The starting design is a nanobody modelled against a bacterial nucleotidyltransferase domain-containing protein, where it lies across strands, loops and a neighboring helix. Every structure and every change in binding described here is computed, and none is measured.

Target sequence: MYGLLDKDLEYILKGLSKFLQIEKALIFGSRAIGNYKKGSDIDLTIVGSEINDNILRELYDYLNEVCPIPYFFDLLHYENISNEKLKKHIDDYGKIIYNR

Starting nanobody: QVQLVESGGGLVQPGGSLRLSCAASGFIRYSGFMNWVRQPPGKGLEWVSGILSNGGFTTYADSVEGRFTIIRDNDKKMVYLQMTSLKTEDTAVYYCAKDKEGTGTSSDDPDGYDSEGQGTQVTVSS

A model of the two together, with the target as the first chain:
Amino acid sequence: MYGLLDKDLEYILKGLSKFLQIEKALIFGSRAIGNYKKGSDIDLTIVGSEINDNILRELYDYLNEVCPIPYFFDLLHYENISNEKLKKHIDDYGKIIYNR
Amino acid sequence: QVQLVESGGGLVQPGGSLRLSCAASGFIRYSGFMNWVRQPPGKGLEWVSGILSNGGFTTYADSVEGRFTIIRDNDKKMVYLQMTSLKTEDTAVYYCAKDKEGTGTSSDDPDGYDSEGQGTQVTVSS
Repeated sequence: MYGLLDKDLEYILKGLSKFLQIEKALIFGSRAIGNYKKGSDIDLTIVGSEINDNILRELYDYLNEVCPIPYFFDLLHYENISNEKLKKHIDDYGKIIYNR
Repeated sequence: QVQLVESGGGLVQPGGSLRLSCAASGFIRYSGFMNWVRQPPGKGLEWVSGILSNGGFTTYADSVEGRFTIIRDNDKKMVYLQMTSLKTEDTAVYYCAKDKEGTGTSSDDPDGYDSEGQGTQVTVSS
């Protein structure tokens, strides 16, 4: 699913569940559309008005340095996205992988 | 530390084409949103186009959609802006900029960018 093994998704969900402030998470970009290439980054956005920079840094470090997933993560905080075209893409094509 | 160097600007006539280049240095991999922004004469910064490092997600300001194409080559650490059907209102200094890690960019907010490049002048005139 999204070019990820079930095990990969479990690691991602484990990281997300550590933070009560994260209300929702979506995969977007090529993996959400289905046109990704081998080795494509995982574009992930997390939703929650109480998410702060410390949470972002901790989750980023977990996903990119601890997780045994062979892909790099782009991690965005949905409420901090100011580019309206990117927000529309996430709204139109984002795939929810986590709801608290 | 990311350093971004723009090039490829010049003087063209309306309807002409140019390809701008942005060479990135100081990092092996950058996974955030890479952007082109521009500053028309006597005006503030205006976001033009953006691209994520993977999967080819691209987005454009309405004023350039259909005319400009953003291209990213991570192996060469290059971002390009292919401009066609140029208009006089496209006259500006063009900058390559990256988003701050973990955040999207503001379409007209210079605080959302990590670029200190000199830019490249594009002049579209008869």

Residues are numbered sequentially along each chain, without an antibody numbering scheme. At an acidic patch on the target, binder Arg29 forms a salt bridge with Asp41 and binder Ser31 hydrogen-bonds to Asp74. Binder Leu52 rests against target Phe28 and Asp43, and binder Asn54 against Ser40. The binder's Trp47, Thr59, Asp62 and Glu65 gather around target Lys85, while its Phe57 covers Leu86 and His89 and its Thr105 hydrogen-bonds to Ser82 and Asn83. This design is the first reference, meaning the best so far, from which each mutant is made and against which it is judged.

What happens with p.Leu52Thr/p.Asn54Ser? The pair is predicted to be tolerated, with no clear change, so the reference stays. Binder Thr52 keeps target Phe28 but loses Asp43, while binder Ser54 leaves Ser40 to hydrogen-bond with Ser30 and Asp43. Lost packing and new polar contacts may cancel.

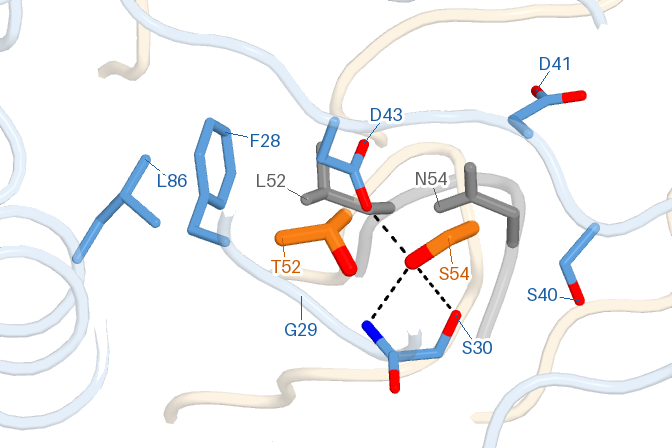
The p.Leu52Thr/p.Asn54Ser sites, with old side chains gray, new ones orange, and target residues including Phe28, Ser30 and Asp43 blue. Only one of the repeated predictions is pictured each time, with dashes for its possible hydrogen bonds; the text follows the consensus of the predictions, so the two can differ.

How does p.Arg29Tyr/p.Gly32Lys fare? This mutant is predicted to bind more weakly, and its placement is uncertain. Tyrosine cannot reproduce the salt bridge to target Asp41, and lysine adds bulk where glycine only grazed target Asp74. Either could be responsible.

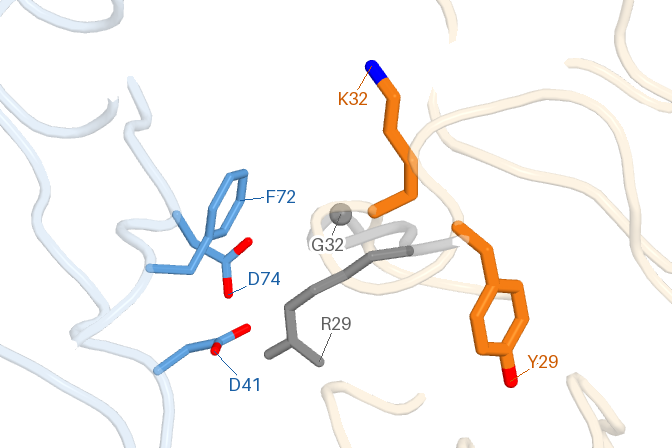
The p.Arg29Tyr/p.Gly32Lys mutant laid onto the earlier pose, near target Asp41, Phe72 and Asp74.

What does p.Leu52Asn/p.Thr59Glu do? It is computed to be unfavorable. No reliable arrangement emerges, but the old contacts suggest that a polar amide replaces leucine poorly against target Phe28. Any attraction between the new glutamate and target Lys85 seems insufficient to compensate.

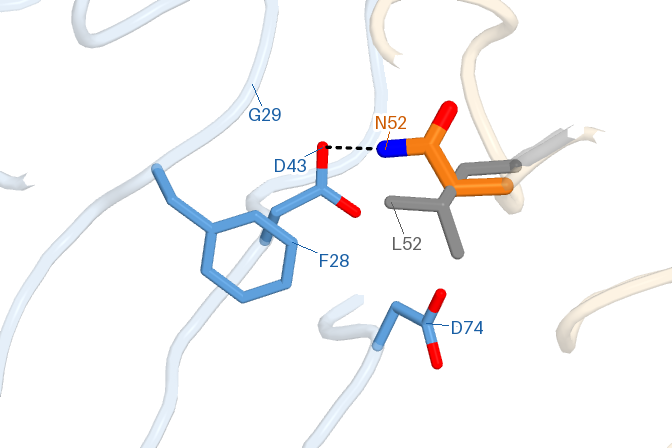
The p.Leu52Asn site beside target Phe28, Asp43 and Asp74.

What follows from introducing two aromatics, p.Arg29Trp/p.Ser31Tyr? They are predicted to destabilize the complex. The binder gives up the charge that paired with target Asp41 and the small side chain that bonded to Asp74. Where the rings would settle is unresolved.

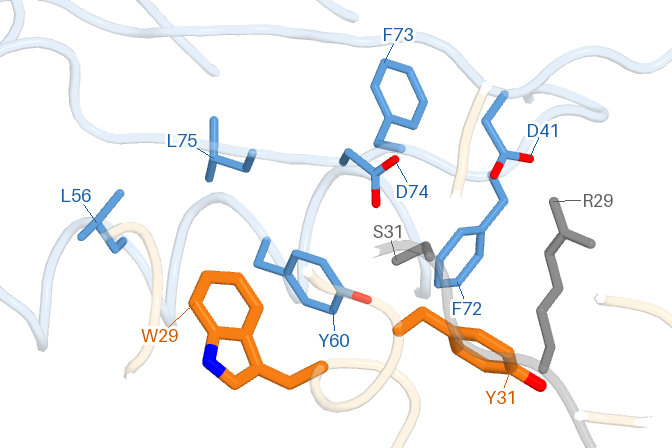
The p.Arg29Trp/p.Ser31Tyr sites with target Asp41, Tyr60, Phe72 and Asp74.

And p.Asn54Phe/p.Thr59Lys? The combination is predicted to be damaging, and yields no dependable binding geometry. Phenylalanine may crowd the loop around target Ser40, while lysine could repel target Lys85, which the threonine had touched.

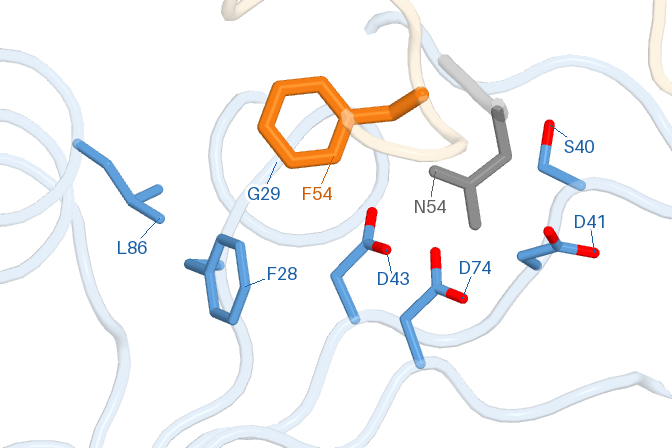
The p.Asn54Phe site near target Ser40, Asp41 and Asp43.

How does the complex respond to p.Asn54Ser/p.Glu101Phe? The mutant is predicted to bind far more tightly and becomes the reference. Binder Glu101 had no steady partner, whereas Phe101 lies against Leu56, Arg57 and Tyr60 of a target helix, whose aliphatic and aromatic surfaces suit a ring. Binder Ser54 hydrogen-bonds to target Asp43, and binder Gly104 gains backbone bonds with Ser82 and Asn83. The earlier neutral mutant containing Ser54 points toward Phe101, but neither substitution is tested alone.

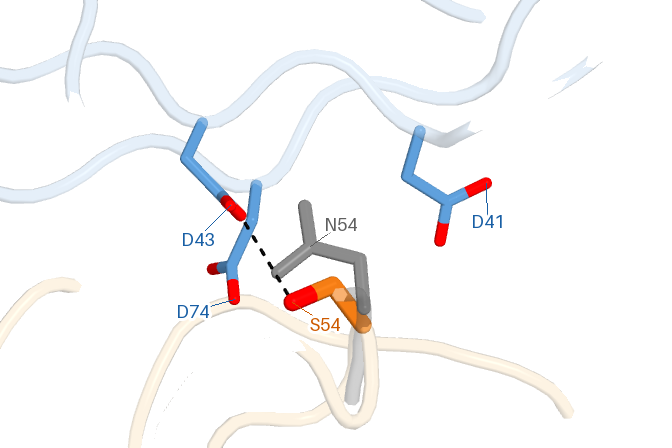
The p.Asn54Ser site, with the old binder laid onto the new pose, near target Asp41, Asp43 and Asp74.

What is the effect of p.Leu52Ser/p.Gly112Ala? It is computed to be unfavorable. Binder residue 52 trades packing against target Phe28 for a hydrogen bond to Asp43, plausibly a poor exchange. Binder residue 112 has no steady target contact in either form, though an indirect effect remains possible.

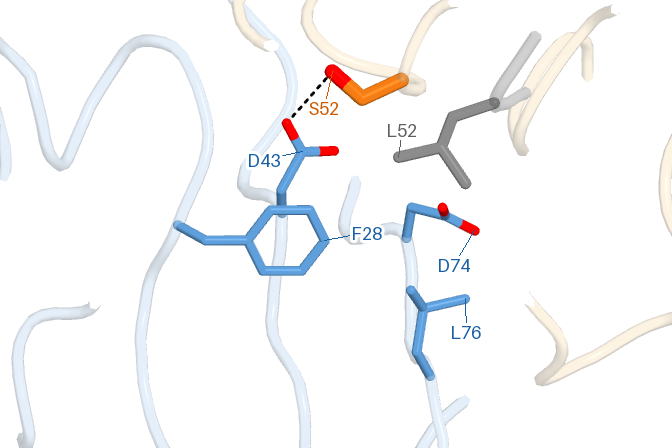
The p.Leu52Ser site among target Phe28, Asp43, Asp74 and Leu76.

Where does p.Arg29Val/p.Leu52His lead? It is predicted to destabilize the complex severely. In the reference, binder Arg29 now leans on target Phe72, and binder Leu52 on Phe28. Both contacts may suffer, but the mutant cannot be positioned reliably enough to tell.

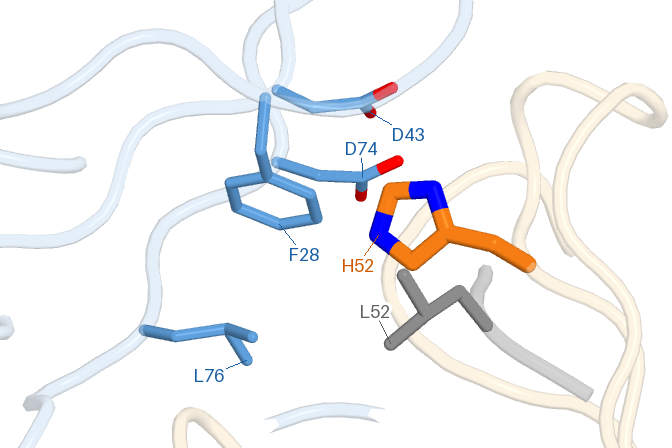
The p.Leu52His site with target Phe28, Asp43, Asp74 and Leu76.

What about p.Phe33Val/p.Ser53Asn? This mutant is predicted to bind more weakly. Binder Phe33 pressed against target Asn83 and Leu86, while the smaller valine only brushes Leu86. Binder Asn53 still reaches target Asp74, but binder Gly104 loses its backbone bonds to Ser82 and Asn83, suggesting a cost beyond the substituted sites.

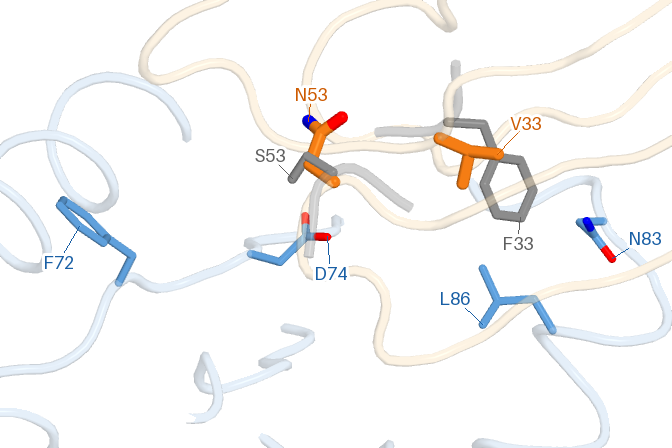
The p.Phe33Val/p.Ser53Asn sites near target Asp74, Asn83 and Leu86.

How does p.Leu52His/p.Thr59Ser compare? It is predicted to be damaging, even though binder His52 hydrogen-bonds to target Asp74 and binder Ser59 to Asn83. Position 52 again loses target Phe28, which suggests that nonpolar packing is worth more here than an added hydrogen bond.

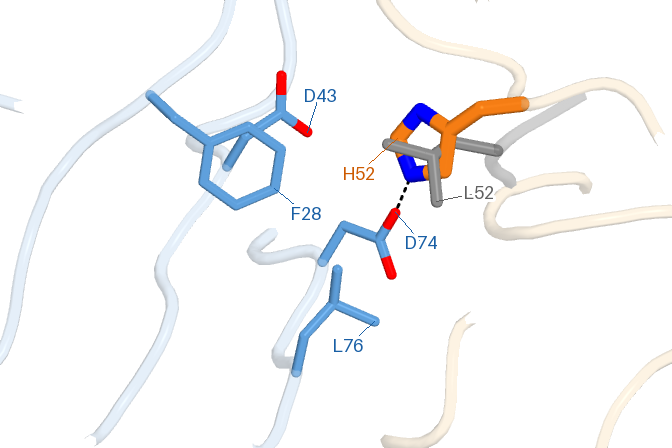
Target Phe28, Asp43, Asp74 and Leu76 around the p.Leu52His site.

What comes of two isoleucines, p.Phe33Ile/p.Leu52Ile? They are predicted to stabilize the complex, and both are carried forward. Binder residue 33 shifts from target Asn83 and Leu86 to Leu76 on a strand, while binder Ile52 keeps Phe28 and adds Asp43. Nearby, binder Ser53 and Ser54 gain hydrogen bonds to target Asp43 and Ser30, respectively. The branched hydrocarbons may fit this surface more closely, although their separate contributions are unknown.

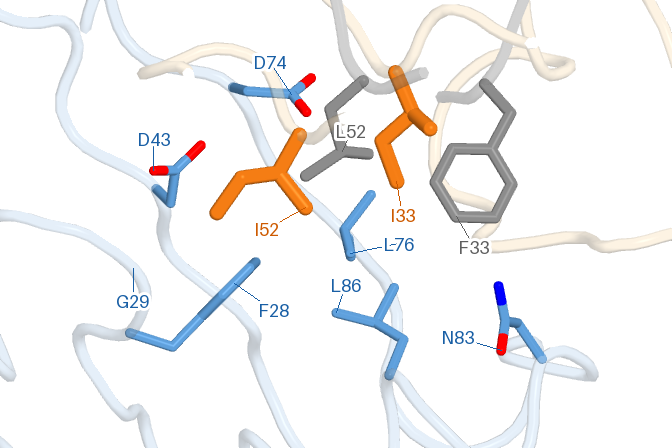
The p.Phe33Ile/p.Leu52Ile sites with target Phe28, Asp43, Leu76 and Leu86.

What happens with p.Ser31Ile/p.Phe57Ser? The pair is computed to be strongly unfavorable, leaving no trustworthy model of the complex. Isoleucine lacks the hydroxyl of binder Ser31, which hydrogen-bonds to target Tyr60 in the reference. Serine at 57 removes the ring covering target Lys85, Leu86 and His89. Both losses may matter.

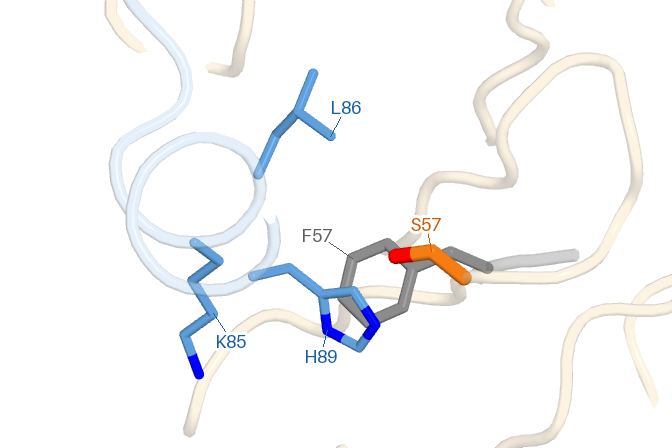
The p.Phe57Ser site beside target Lys85, Leu86 and His89.

What if the aromatic ring changes position, through p.Phe57Thr/p.Thr59Tyr? This is predicted to be tolerated, with essentially unchanged binding, and the reference is retained. Binder Thr57 holds only target His89, but binder Tyr59 spreads over Asn83, Lys85 and Leu86. One ring appears to take over much of the other's work on this helix.

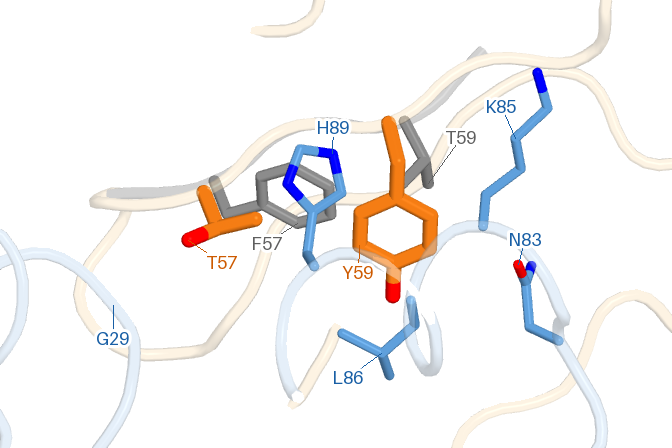
The p.Phe57Thr/p.Thr59Tyr sites with target Asn83, Lys85, Leu86 and His89.

How does p.Tyr30Leu/p.Asp108Asn fare? It is predicted to be advantageous and becomes the reference. Binder Tyr30 only skimmed target Asp41, and neither new side chain has a steady target partner, so their own contacts do not explain the gain. The effect may be indirect: binder Arg29 leaves target Asn64 for a salt bridge with Asp41, to which binder Asn74 also gains a hydrogen bond.

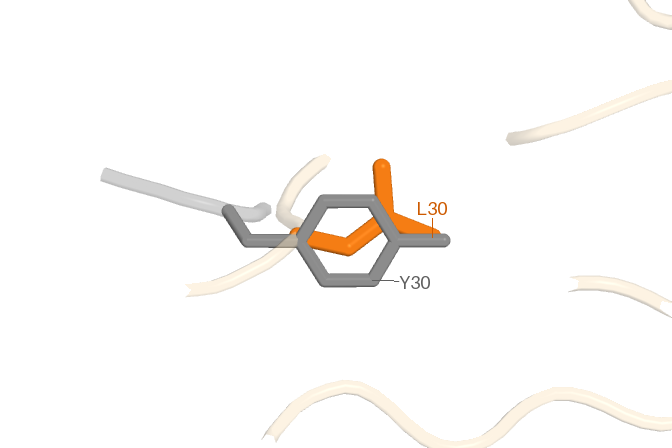
The p.Tyr30Leu site, with no target residue close enough to be drawn.

What does p.Ile52Asp/p.Gly112Ala do? The mutant is predicted to bind more weakly. Binder Asp52 loses target Phe28 and brings a negative charge close to Asp43, probably adding repulsion to lost packing. Binder residue 112 still makes no lasting contact with the target.

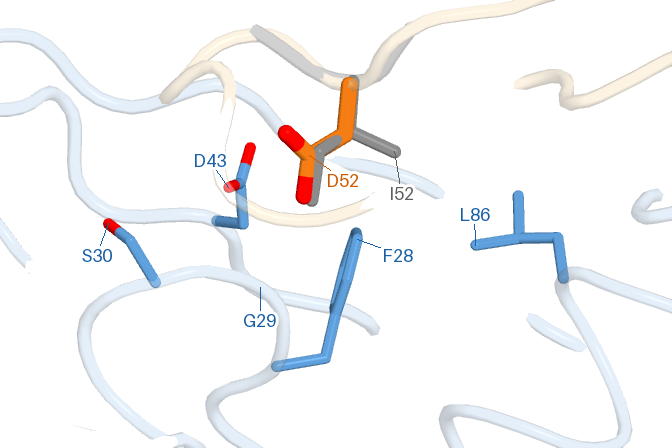
The p.Ile52Asp site near target Phe28, Ser30 and Asp43.

And the same aspartate in p.Ile33Phe/p.Ile52Asp? This pair is predicted to be highly damaging. Binder Asp52 again faces the like charge of target Asp43, while binder Phe33 abandons Leu76 for Leu86. Hydrogen bonds from binder Thr59 to target Asn83 and from binder Asn74 to target Asp41 also disappear. The steeper decline hints that isoleucine matters at 33, although the two mutants also differ at 112.

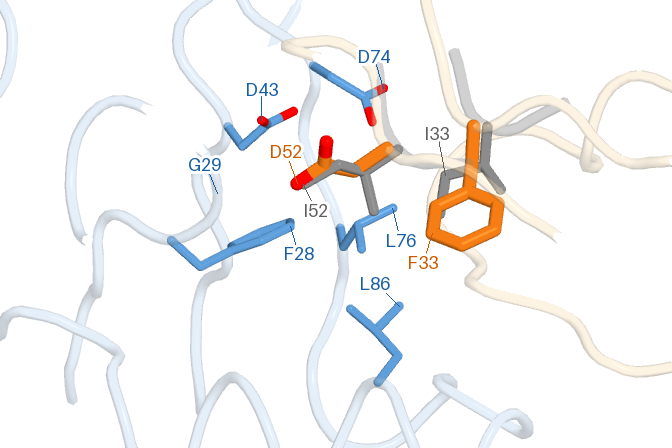
The p.Ile33Phe/p.Ile52Asp sites among target Phe28, Asp43, Leu76 and Leu86.

What results from p.Ser53Asp/p.Thr59Ile? It is computed to be very unfavorable. Binder Ser53 contacted target Asp41, Asp43 and Asp74, and its acidic replacement is probably repelled by Asp43 despite bonding to target Ser30. Binder Ile52 and Ser54 also lose contacts with this patch. Binder Ile59 reaches target Leu86 but gives up threonine's hydrogen bond to Asn83 and its packing against Lys85.

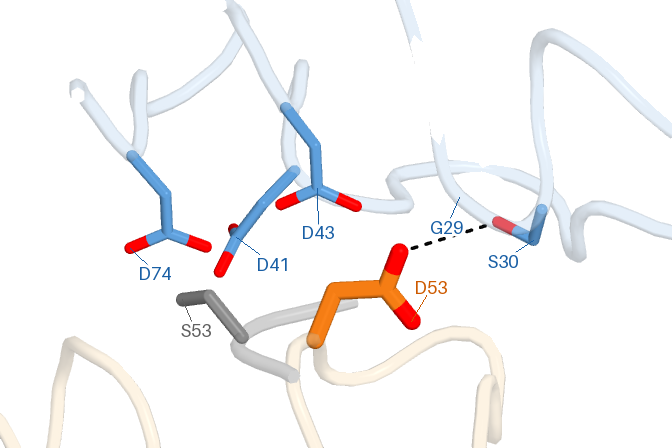
The p.Ser53Asp site with target Ser30, Asp41, Asp43 and Asp74.

The best design overall carries p.Tyr30Leu/p.Phe33Ile/p.Leu52Ile/p.Asn54Ser/p.Glu101Phe/p.Asp108Asn. It is predicted to bind far more tightly than the start, and its interface is modelled with confidence.

Final nanobody: QVQLVESGGGLVQPGGSLRLSCAASGFIRLSGIMNWVRQPPGKGLEWVSGIISSGGFTTYADSVEGRFTIIRDNDKKMVYLQMTSLKTEDTAVYYCAKDKFGTGTSSNDPDGYDSEGQGTQVTVSS

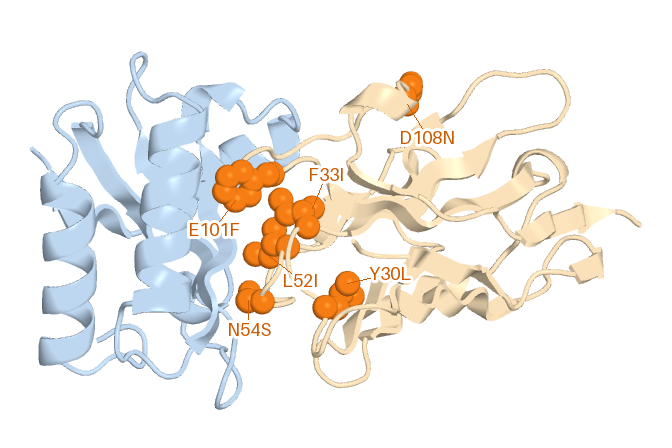
The whole final complex, with the target pale blue, the binder pale orange and side chains that differ from the start as orange spheres.

Against this target, the predictions favor nonpolar anchors around a small polar center. The anchors are binder Phe101 on target Leu56, Arg57 and Tyr60, binder Ile52 on Phe28, and binder Ile33 on Leu76. The target helix bearing Lys85 and Leu86 appears to want an aromatic ring from binder position 57 or 59, with binder Asp62 and Glu65 supplying complementary charge. Binder Gly102 and Gly104 add backbone hydrogen bonds to target His77, Ser82 and Asn83.

At the target's acidic patch of Asp41, Asp43 and Asp74, the favored binder offers small, neutral hydrogen-bonding residues, Ser53 and Ser54, supported by Arg29 and Asn74. Because substitutions come in pairs, these individual preferences remain inferences. The predictions argue against acidic side chains at binder positions 52 and 53, polar replacements at 52 that surrender target Phe28, bulky residues at 31, 32 or 54, loss of binder Arg29, and removal of the ring at 57 without another nearby to replace it.